# Greasy groove, charged rim: a binder on a rubrerythrin diiron-binding domain protein

How does a small protein hold a surface that is oily in the middle and charged at the edges? The target is a bacterial rubrerythrin diiron-binding domain-containing protein. Its helices offer Ile19, Tyr22, Phe23, Ile30 and Ile52, which favor nonpolar partners. Around them lie Asp35, Lys38, Arg53, Glu99 and Gln102, which need polar or charged partners, or at least should not be buried without them. The binder, a 75-residue minibinder, meets this surface with its third and fourth helices. The structures here are modelled, and the verdicts on binding are computed from such models, not measured at the bench.

Target sequence: MMPDHNIVDQLSIAYKTEISGYFFYNTAAIMVGDDKGKNIFSHLAKEELDHIRVISRIADSVKNGMGWIGYEEALREGVASQKGLPIFQGENDLIKRLEKNQTDVNAVAIAIENEESAVDFYSRLLKEAKTPVEKVVLTNFLEMEKGHLKILRWEAESLGKTGFWCGDMEYSVEKERE

Starting binder, the first baseline: MEELLKIKRKAEKKSGFKKLLASSGSSSSKLATRFIKYARAVLKEVPKAFPDLSPIDIFELFHGFAESFRRRLRR

Predicted structure:
Amino acid sequence: MMPDHNIVDQLSIAYKTEISGYFFYNTAAIMVGDDKGKNIFSHLAKEELDHIRVISRIADSVKNGMGWIGYEEALREGVASQKGLPIFQGENDLIKRLEKNQTDVNAVAIAIENEESAVDFYSRLLKEAKTPVEKVVLTNFLEMEKGHLKILRWEAESLGKTGFWCGDMEYSVEKERE
Amino acid sequence: MEELLKIKRKAEKKSGFKKLLASSGSSSSKLATRFIKYARAVLKEVPKAFPDLSPIDIFELFHGFAESFRRRLRR
Repeated sequence: MMPDHNIVDQLSIAYKTEISGYFFYNTAAIMVGDDKGKNIFSHLAKEELDHIRVISRIADSVKNGMGWIGYEEALREGVASQKGLPIFQGENDLIKRLEKNQTDVNAVAIAIENEESAVDFYSRLLKEAKTPVEKVVLTNFLEMEKGHLKILRWEAESLGKTGFWCGDMEYSVEKERE
Repeated sequence: MEELLKIKRKAEKKSGFKKLLASSGSSSSKLATRFIKYARAVLKEVPKAFPDLSPIDIFELFHGFAESFRRRLRR
């Protein structure tokens, strides 16, 4: 058994955080009226669900004394054990904040904060990564969350300037450089 | 499956879903609140009906309930 209890704690934090985001994005997708906004939040909810599957499988592997497995393998395999990480049962601050101000602008603002926290979290975890598999997986998580953040920042700007959703989920790096 | 339909009906009742559909109003500032009640009811009832599901299986099943809720509102 690995003596580093910190990695199990970090996976548990990641798991709970992804669950909070998952429920928030599903709620936001219901709340926003515009189809483009619904599609963006539905897409983000699906991505969070994929992340939950991956984290659960990796946590199971680590808990059983094995190392990390790759992102695609974890996604494909899912969780085999019913004794995985605990189910998130705490309060969902993102949902509470959305409930208090049910507007598109607020939903996007909360989403941006969520993704900024995720980027920060995975950046710190990557600095602590020990193996090539850990580094690859954490880099994948980090880049996905950065991609989410770019999409959401673009939408916040669009809503602020035009009052309309853009709806572009494959934000181009070359567009940013312009 | 009969258990899934029971859960769906119970969650719709607790969220006021039928009342929401009947209102046919434009945007509703209460949609998030009603969906949250729906979600809580689903997450309460699914483990009772299916005690052997893993947490990830519960989230996968919940995703279907969420999509069903959303699609019905588009009508």

Each candidate below changes the baseline, which is the best design so far.

1. Take p.Ser29Asp + p.Glu60Lys + p.Phe62Ile. In the baseline, the binder's Ser29 (helix 3) has no steady target contact. On helix 4, Glu60 packs against the target's Leu49 and forms a salt bridge with Arg53, while Phe62 lies on Tyr22 and Phe23. Would one anticipate this variant to bind the target less well than the baseline? Yes, far weaker binding is predicted, and the baseline stands. The model no longer settles on a reliable placement, so there are no new contacts to read. Lys60 would set positive charge near Arg53, a likely contributor, but the three edits cannot be separated.

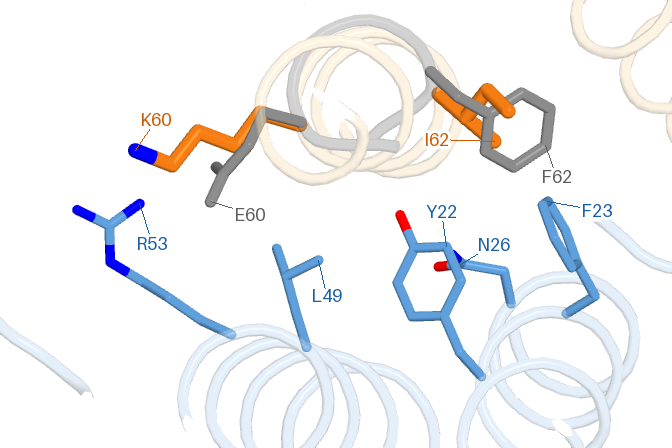
Close-up of p.Phe62Ile and p.Glu60Lys near target residues Tyr22, Phe23, Asn26, Leu49 and Arg53, with old side chains gray, new ones orange and the target's blue. These views use one predicted model apiece and draw its polar contacts as dashes; a bond that most other predictions lack is treated as absent in the text.

2. Now p.Ala39Arg, on helix 3, where the binder's Ala39 makes no steady contact. Pick the right word for this variant's predicted binding: stronger or weaker? Weaker, so the baseline is kept. Arg39 does gain contacts, lying against the target's Phe23 and Ile95. Both are nonpolar, so a plausible reason is that a charged side chain is poorly matched to them.

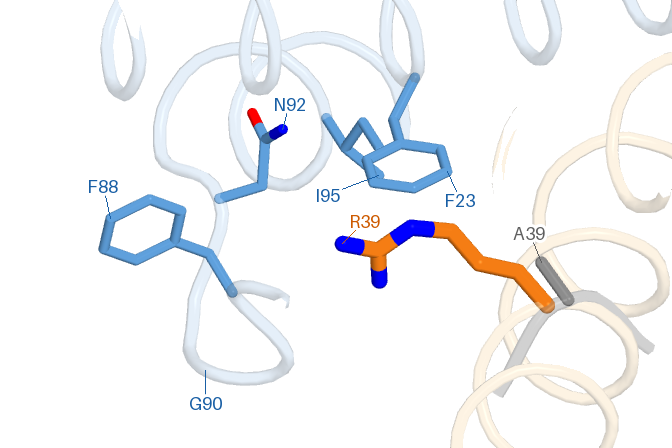
Close-up of p.Ala39Arg near target residues Phe23, Phe88, Gly90, Asn92 and Ile95.

3. Next, p.Ile56Asp on helix 4. The binder's Ile56 packs on the target's Ile52 and Arg53. Statement: this edit would impair recognition of the target. True? True; the prediction is a large loss, and the edit is dropped. Asp56 gains a salt bridge with Arg53, and its side chain hydrogen-bonds to the backbone of Val79. It loses Ile52, however, and nearby the binder's Glu60 loses Leu49. The new polar contacts apparently do not repay the lost nonpolar packing.

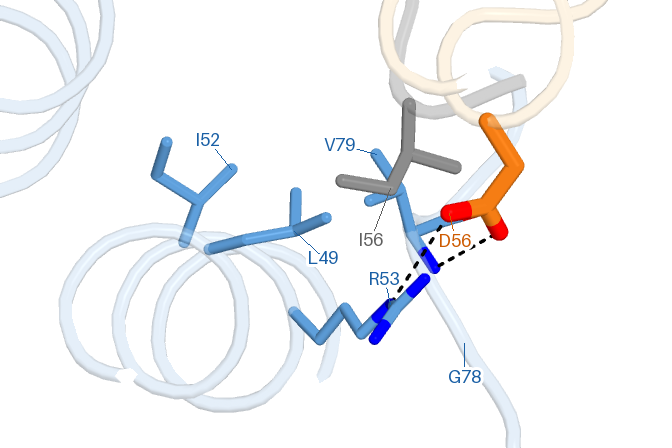
Close-up of p.Ile56Asp near target residues Leu49, Ile52, Arg53, Gly78 and Val79.

4. Consider p.Arg70Leu, also on helix 4. The binder's Arg70 rests on the target's Ile30. What would you expect this edit to do to the strength of binding, if anything? Probably strengthen it, according to the model, so Leu70 joins the baseline. Leu70 keeps Ile30 and adds Lys38, and the binder's Leu73 now reaches Ile30 too, although Glu60 loses Leu49. A nonpolar side chain probably suits Ile30 better than a charged one.

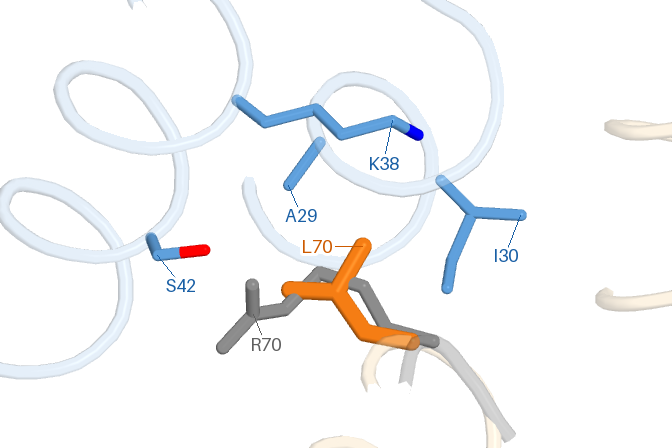
Close-up of p.Arg70Leu near target residues Ala29, Ile30, Lys38 and Ser42.

5. Then p.Phe59Glu. The binder's Phe59 sits mid-groove on helix 4, touching the target's Ile19, Tyr22, Phe23, Leu49, Ile52 and Ile87. Would one anticipate this variant to bind less well than the baseline? Yes, much weaker binding is predicted, and Phe59 stays. No dependable placement emerges from the model. The likely reason is that a negative charge has no place among so many nonpolar neighbors.

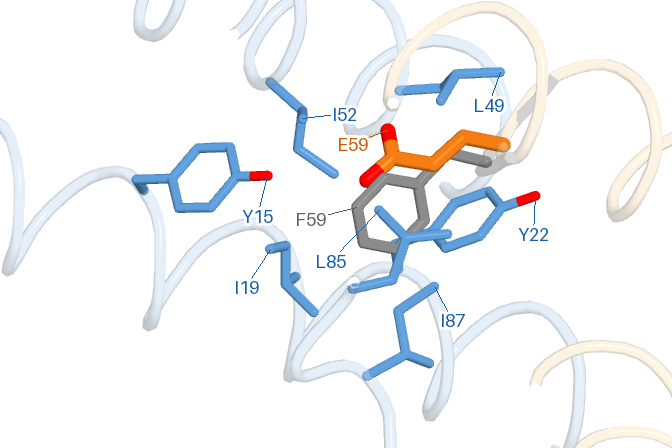
Close-up of p.Phe59Glu near target residues Tyr15, Ile19, Tyr22, Leu49, Ile52, Leu85 and Ile87.

6. At the far end of helix 4 comes p.Arg74Leu. The binder's Arg74 forms a salt bridge with the target's Asp35, hydrogen-bonds to that residue's backbone and to Asn39, and packs on Lys38. Stronger or weaker predicted binding? Weaker; Arg74 is retained. Leu74 still packs on Asp35 and Lys38, but it cannot form hydrogen bonds or a salt bridge through its side chain. Losing every polar contact at this charged edge is the probable cost.

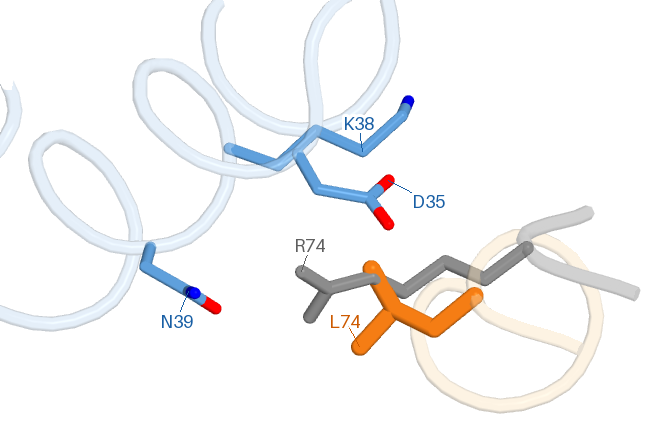
Close-up of p.Arg74Leu near target residues Asp35, Lys38 and Asn39.

7. Three helix 3 edits arrive together: p.Ser28Asn + p.Ser29Ala + p.Arg40Lys. The binder's Ser28 side chain hydrogen-bonds to the backbone of the target's Gln102, Ser29 reaches Gln102 through its own backbone, and Arg40 only grazes Gly90. Statement: these edits would impair recognition. True? Not true; predicted recognition stays steady, and the baseline is unchanged. Asn28 has only slight contact with Met31 and Gln102, Ala29 keeps the backbone hydrogen bond, and Lys40 packs on Phe88. Small losses and gains may offset one another.

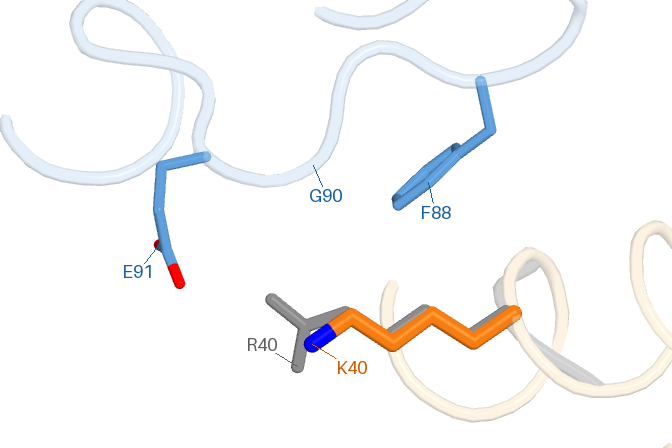
Close-up of p.Arg40Lys near target residues Phe88, Gly90 and Glu91.

8. Another trio: p.Ser29Ala + p.Pro55Gly + p.Phe59Leu. The binder's Ser29 offers its backbone to the target's Gln102, Pro55 packs on Gln82 and Ile87, and Phe59 fills the groove as before. What would you expect these edits to do to binding? Probably strengthen it, by the model's reckoning, and all three are carried forward. Ala29 keeps its hydrogen bond. Gly55 makes only light contact with Tyr15, Leu85 and Ile87. Leu59 keeps Ile19, Tyr22, Phe23 and Ile52 but gives up Leu49 and Ile87. With contacts lost overall, the contacts do not explain the gain, nor can it be assigned to one edit.

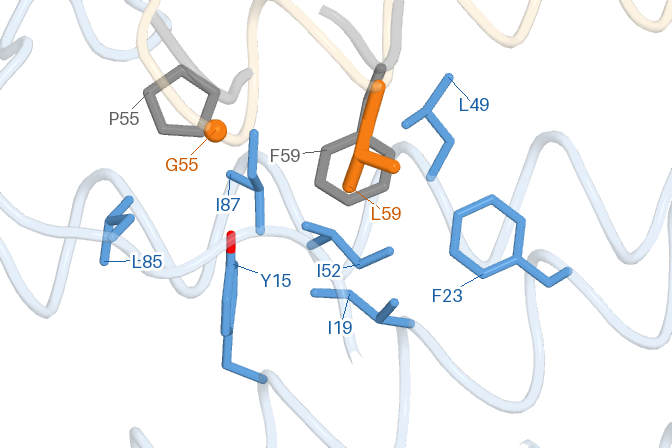
Close-up of p.Phe59Leu and p.Pro55Gly near target residues Tyr15, Ile19, Phe23, Leu49, Ile52, Leu85 and Ile87.

9. A subtle one: p.Asp57Glu on helix 4, which keeps the charge and lengthens the side chain. The binder's Asp57 just brushes the target's Val79. Would one anticipate weaker binding than the baseline's? Yes, far weaker binding is predicted, and Asp57 remains. Glu57 brushes Val79 just as lightly. Elsewhere, the binder's Leu31 loses Met31 and Ala32 loses Gln102, while Ile36 gains Thr27. These shifts do not clearly account for so large a drop.

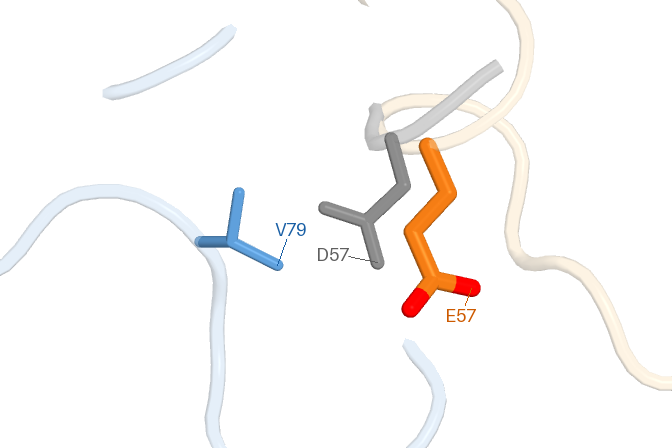
Close-up of p.Asp57Glu near target residue Val79.

10. Next, p.Ala29Val + p.Arg40Gln + p.Asp52Glu. The binder's Ala29 makes a backbone hydrogen bond to the target's Gln102; Arg40 and Asp52, the latter in a loop, have no steady contacts. Stronger or weaker predicted binding? Weaker, and the baseline holds. Val29 packs on Gln102 but loses the hydrogen bond, as does the binder's neighboring Ala32. The bulkier Val29 may disturb this polar corner, though the edits were not tested apart.

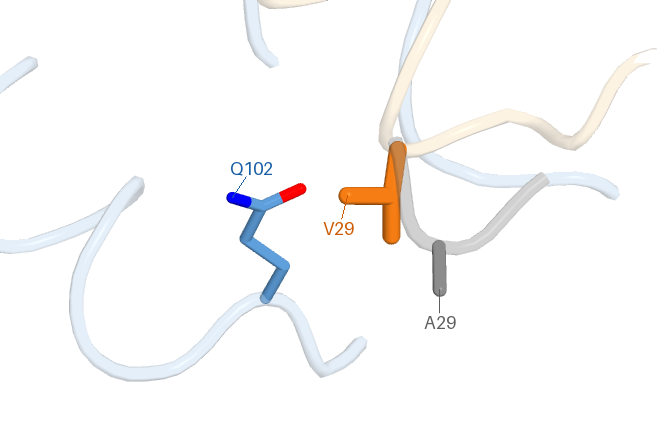
Close-up of p.Ala29Val near target residue Gln102.

11. Consider p.Arg40Phe + p.Lys44Arg + p.Ser54Ala. The binder's Arg40 and Lys44 have no steady contacts, and Ser54, in a loop, lightly touches the target's Val79, Ser81 and Gln82. Statement: these edits would impair recognition. True? True, and the predicted loss is large; none is kept. Phe40 and Arg44 still find no steady partner, and Ala54 trades Ser81 for Gly84. Meanwhile the binder's Ala32 and Thr33 lose their contacts with Gln102. Which edit is responsible remains unclear.

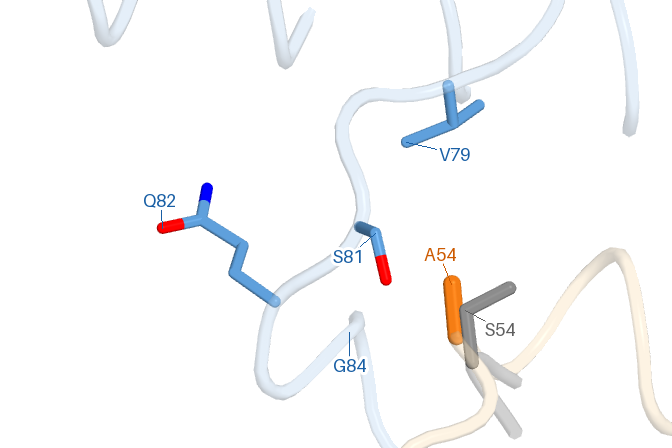
Close-up of p.Ser54Ala near target residues Val79, Ser81, Gln82 and Gly84.

12. On helix 4, p.Leu73Ala trims a side chain that packs on the target's Ile30. What would you expect it to do to the strength of binding? Probably weaken it, the model suggests, so Leu73 stays. Ala73 has no steady contact, and the binder's Ala32 also loses Gln102. The shorter side chain probably leaves Ile30 less well covered.

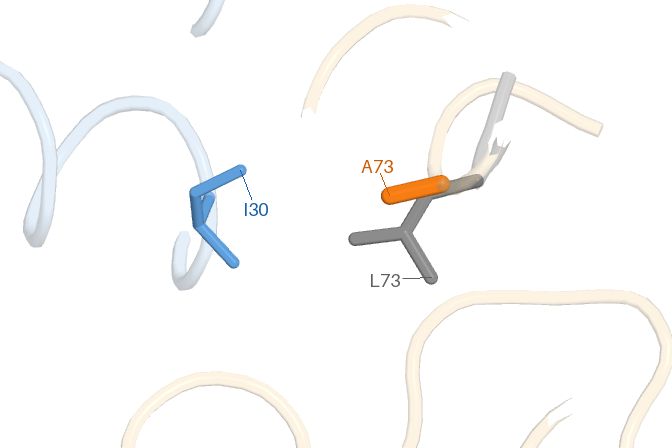
Close-up of p.Leu73Ala near target residue Ile30.

13. The same target residue meets p.Phe69Tyr, since the binder's Phe69 also packs on Ile30. Would one anticipate this variant to bind less well than the baseline? Yes, weaker binding is predicted, and Phe69 is kept. Tyr69 only skims Ile30, although the binder's Phe17 now packs there. The added hydroxyl is probably a poor match for a nonpolar partner.

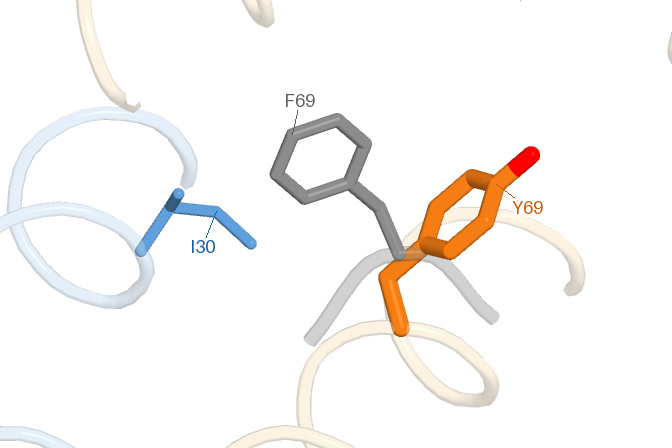
Close-up of p.Phe69Tyr near target residue Ile30.

14. Now p.Phe62Met, where the binder's Phe62 packs on the target's Tyr22 and Phe23. Stronger or weaker predicted binding? Weaker, by a wide margin; the baseline keeps Phe62. Met62 holds Phe23 but loses Tyr22, even as the binder's His63 gains a backbone hydrogen bond to Tyr22. Methionine is nonpolar too, so the missing aromatic ring is a reasonable suspect.

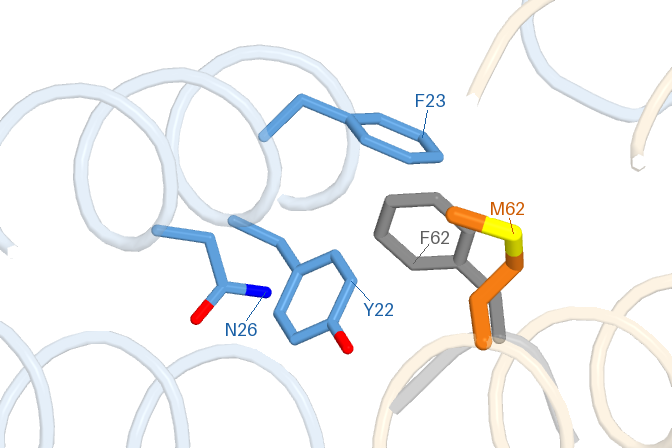
Close-up of p.Phe62Met near target residues Tyr22, Phe23 and Asn26.

15. Back to the charged edge with p.Arg74Tyr. The binder's Arg74 still has its salt bridge to the target's Asp35, its hydrogen bonds to Asn39 and the Asp35 backbone, and its packing on Lys38. Statement: this edit would impair recognition. True? Not true; predicted binding is about equal, and the baseline does not change. Tyr74 packs on Asp35, Lys38 and Asn39 and keeps a hydrogen bond to Asn39. That remaining polar contact, which leucine could not offer, may help make up for the lost salt bridge.

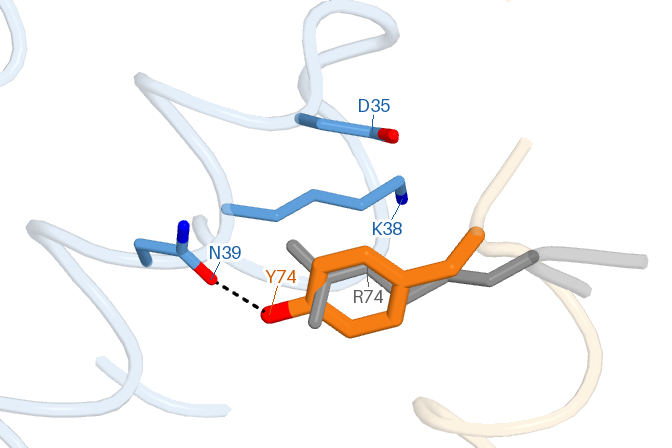
Close-up of p.Arg74Tyr near target residues Asp35, Lys38 and Asn39.

16. Then p.Thr33Asn + p.Pro47Met + p.Asp52Thr. The binder's Thr33 hydrogen-bonds to the target's Glu99 and Gln102, while Pro47 and Asp52 have no steady contacts. What would you expect these edits to do to binding? Probably weaken it severely, on the model's evidence, and they are set aside. Asn33 packs on Glu99 without either hydrogen bond. Met47 gains Gln82 and Phe88, and Thr52 touches Gln82 lightly. The lost hydrogen bonds may matter most, but the trio leaves that unproven.

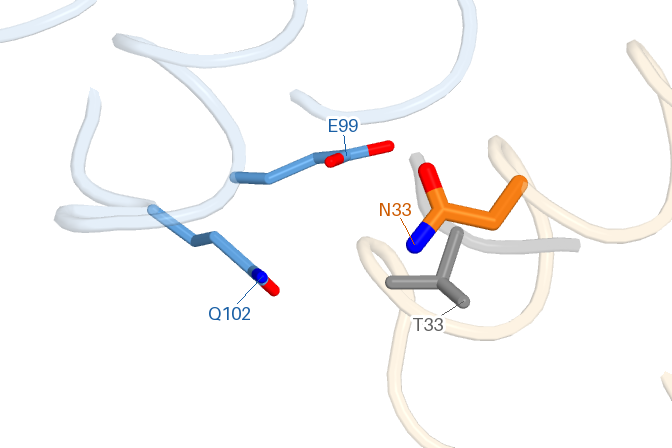
Close-up of p.Thr33Asn near target residues Glu99 and Gln102.

17. Finally p.Ser28Gln, where the binder's Ser28 now touches the target's Met31 and Gln102 only lightly. Would one anticipate weaker binding than the baseline's? No, comparable binding is predicted, and Ser28 stays. Gln28 makes equally light contact with Gly33 and Gln102, while the binder's Leu43 loses Phe88. With so little contact before or after, a small effect seems reasonable.

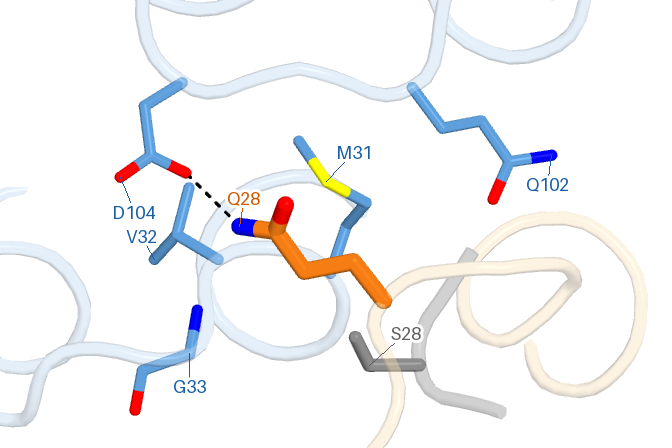
Close-up of p.Ser28Gln near target residues Met31, Val32, Gly33, Gln102 and Asp104.

The best design overall is therefore the one reached with candidate 8. It carries p.Ser29Ala, p.Pro55Gly, p.Phe59Leu and p.Arg70Leu, and its predicted binding is far stronger than that of the starting binder.

Best design: MEELLKIKRKAEKKSGFKKLLASSGSSSAKLATRFIKYARAVLKEVPKAFPDLSGIDILELFHGFAESFLRRLRR

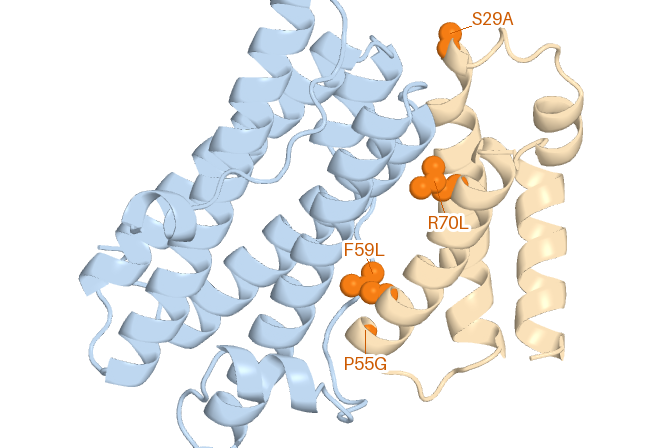
The whole final complex, with the target pale blue, the binder pale orange, and the side chains that differ from the start shown as orange spheres.

What does this target want from a binder? The predictions favor a nonpolar core on helix 4. Position 59 should be nonpolar: leucine is in the best design, and glutamate fares very badly. Position 56 favors isoleucine over aspartate. Position 62 favors phenylalanine, with methionine much worse. Around the target's Ile30, they favor leucine at 70 and 73 and phenylalanine at 69, rather than a charged, shortened or hydroxyl-bearing replacement.

At the edge, position 74 wants a side chain that can form hydrogen bonds to the target: arginine and tyrosine come out level, and leucine falls behind. Glu60, facing Arg53, and Thr33, facing Glu99 and Gln102, look worth keeping, though each was changed only alongside other edits. The backbone hydrogen bonds to Gln102 from positions 29 and 32 also seem worth protecting, with small alanine present at both. Position 28 tolerates change.

The predictions advise against placing charge on the nonpolar groove, including arginine at position 39. They also advise caution where contacts look trivial: at position 57, glutamate is predicted to be much worse than aspartate, for reasons the contacts do not reveal.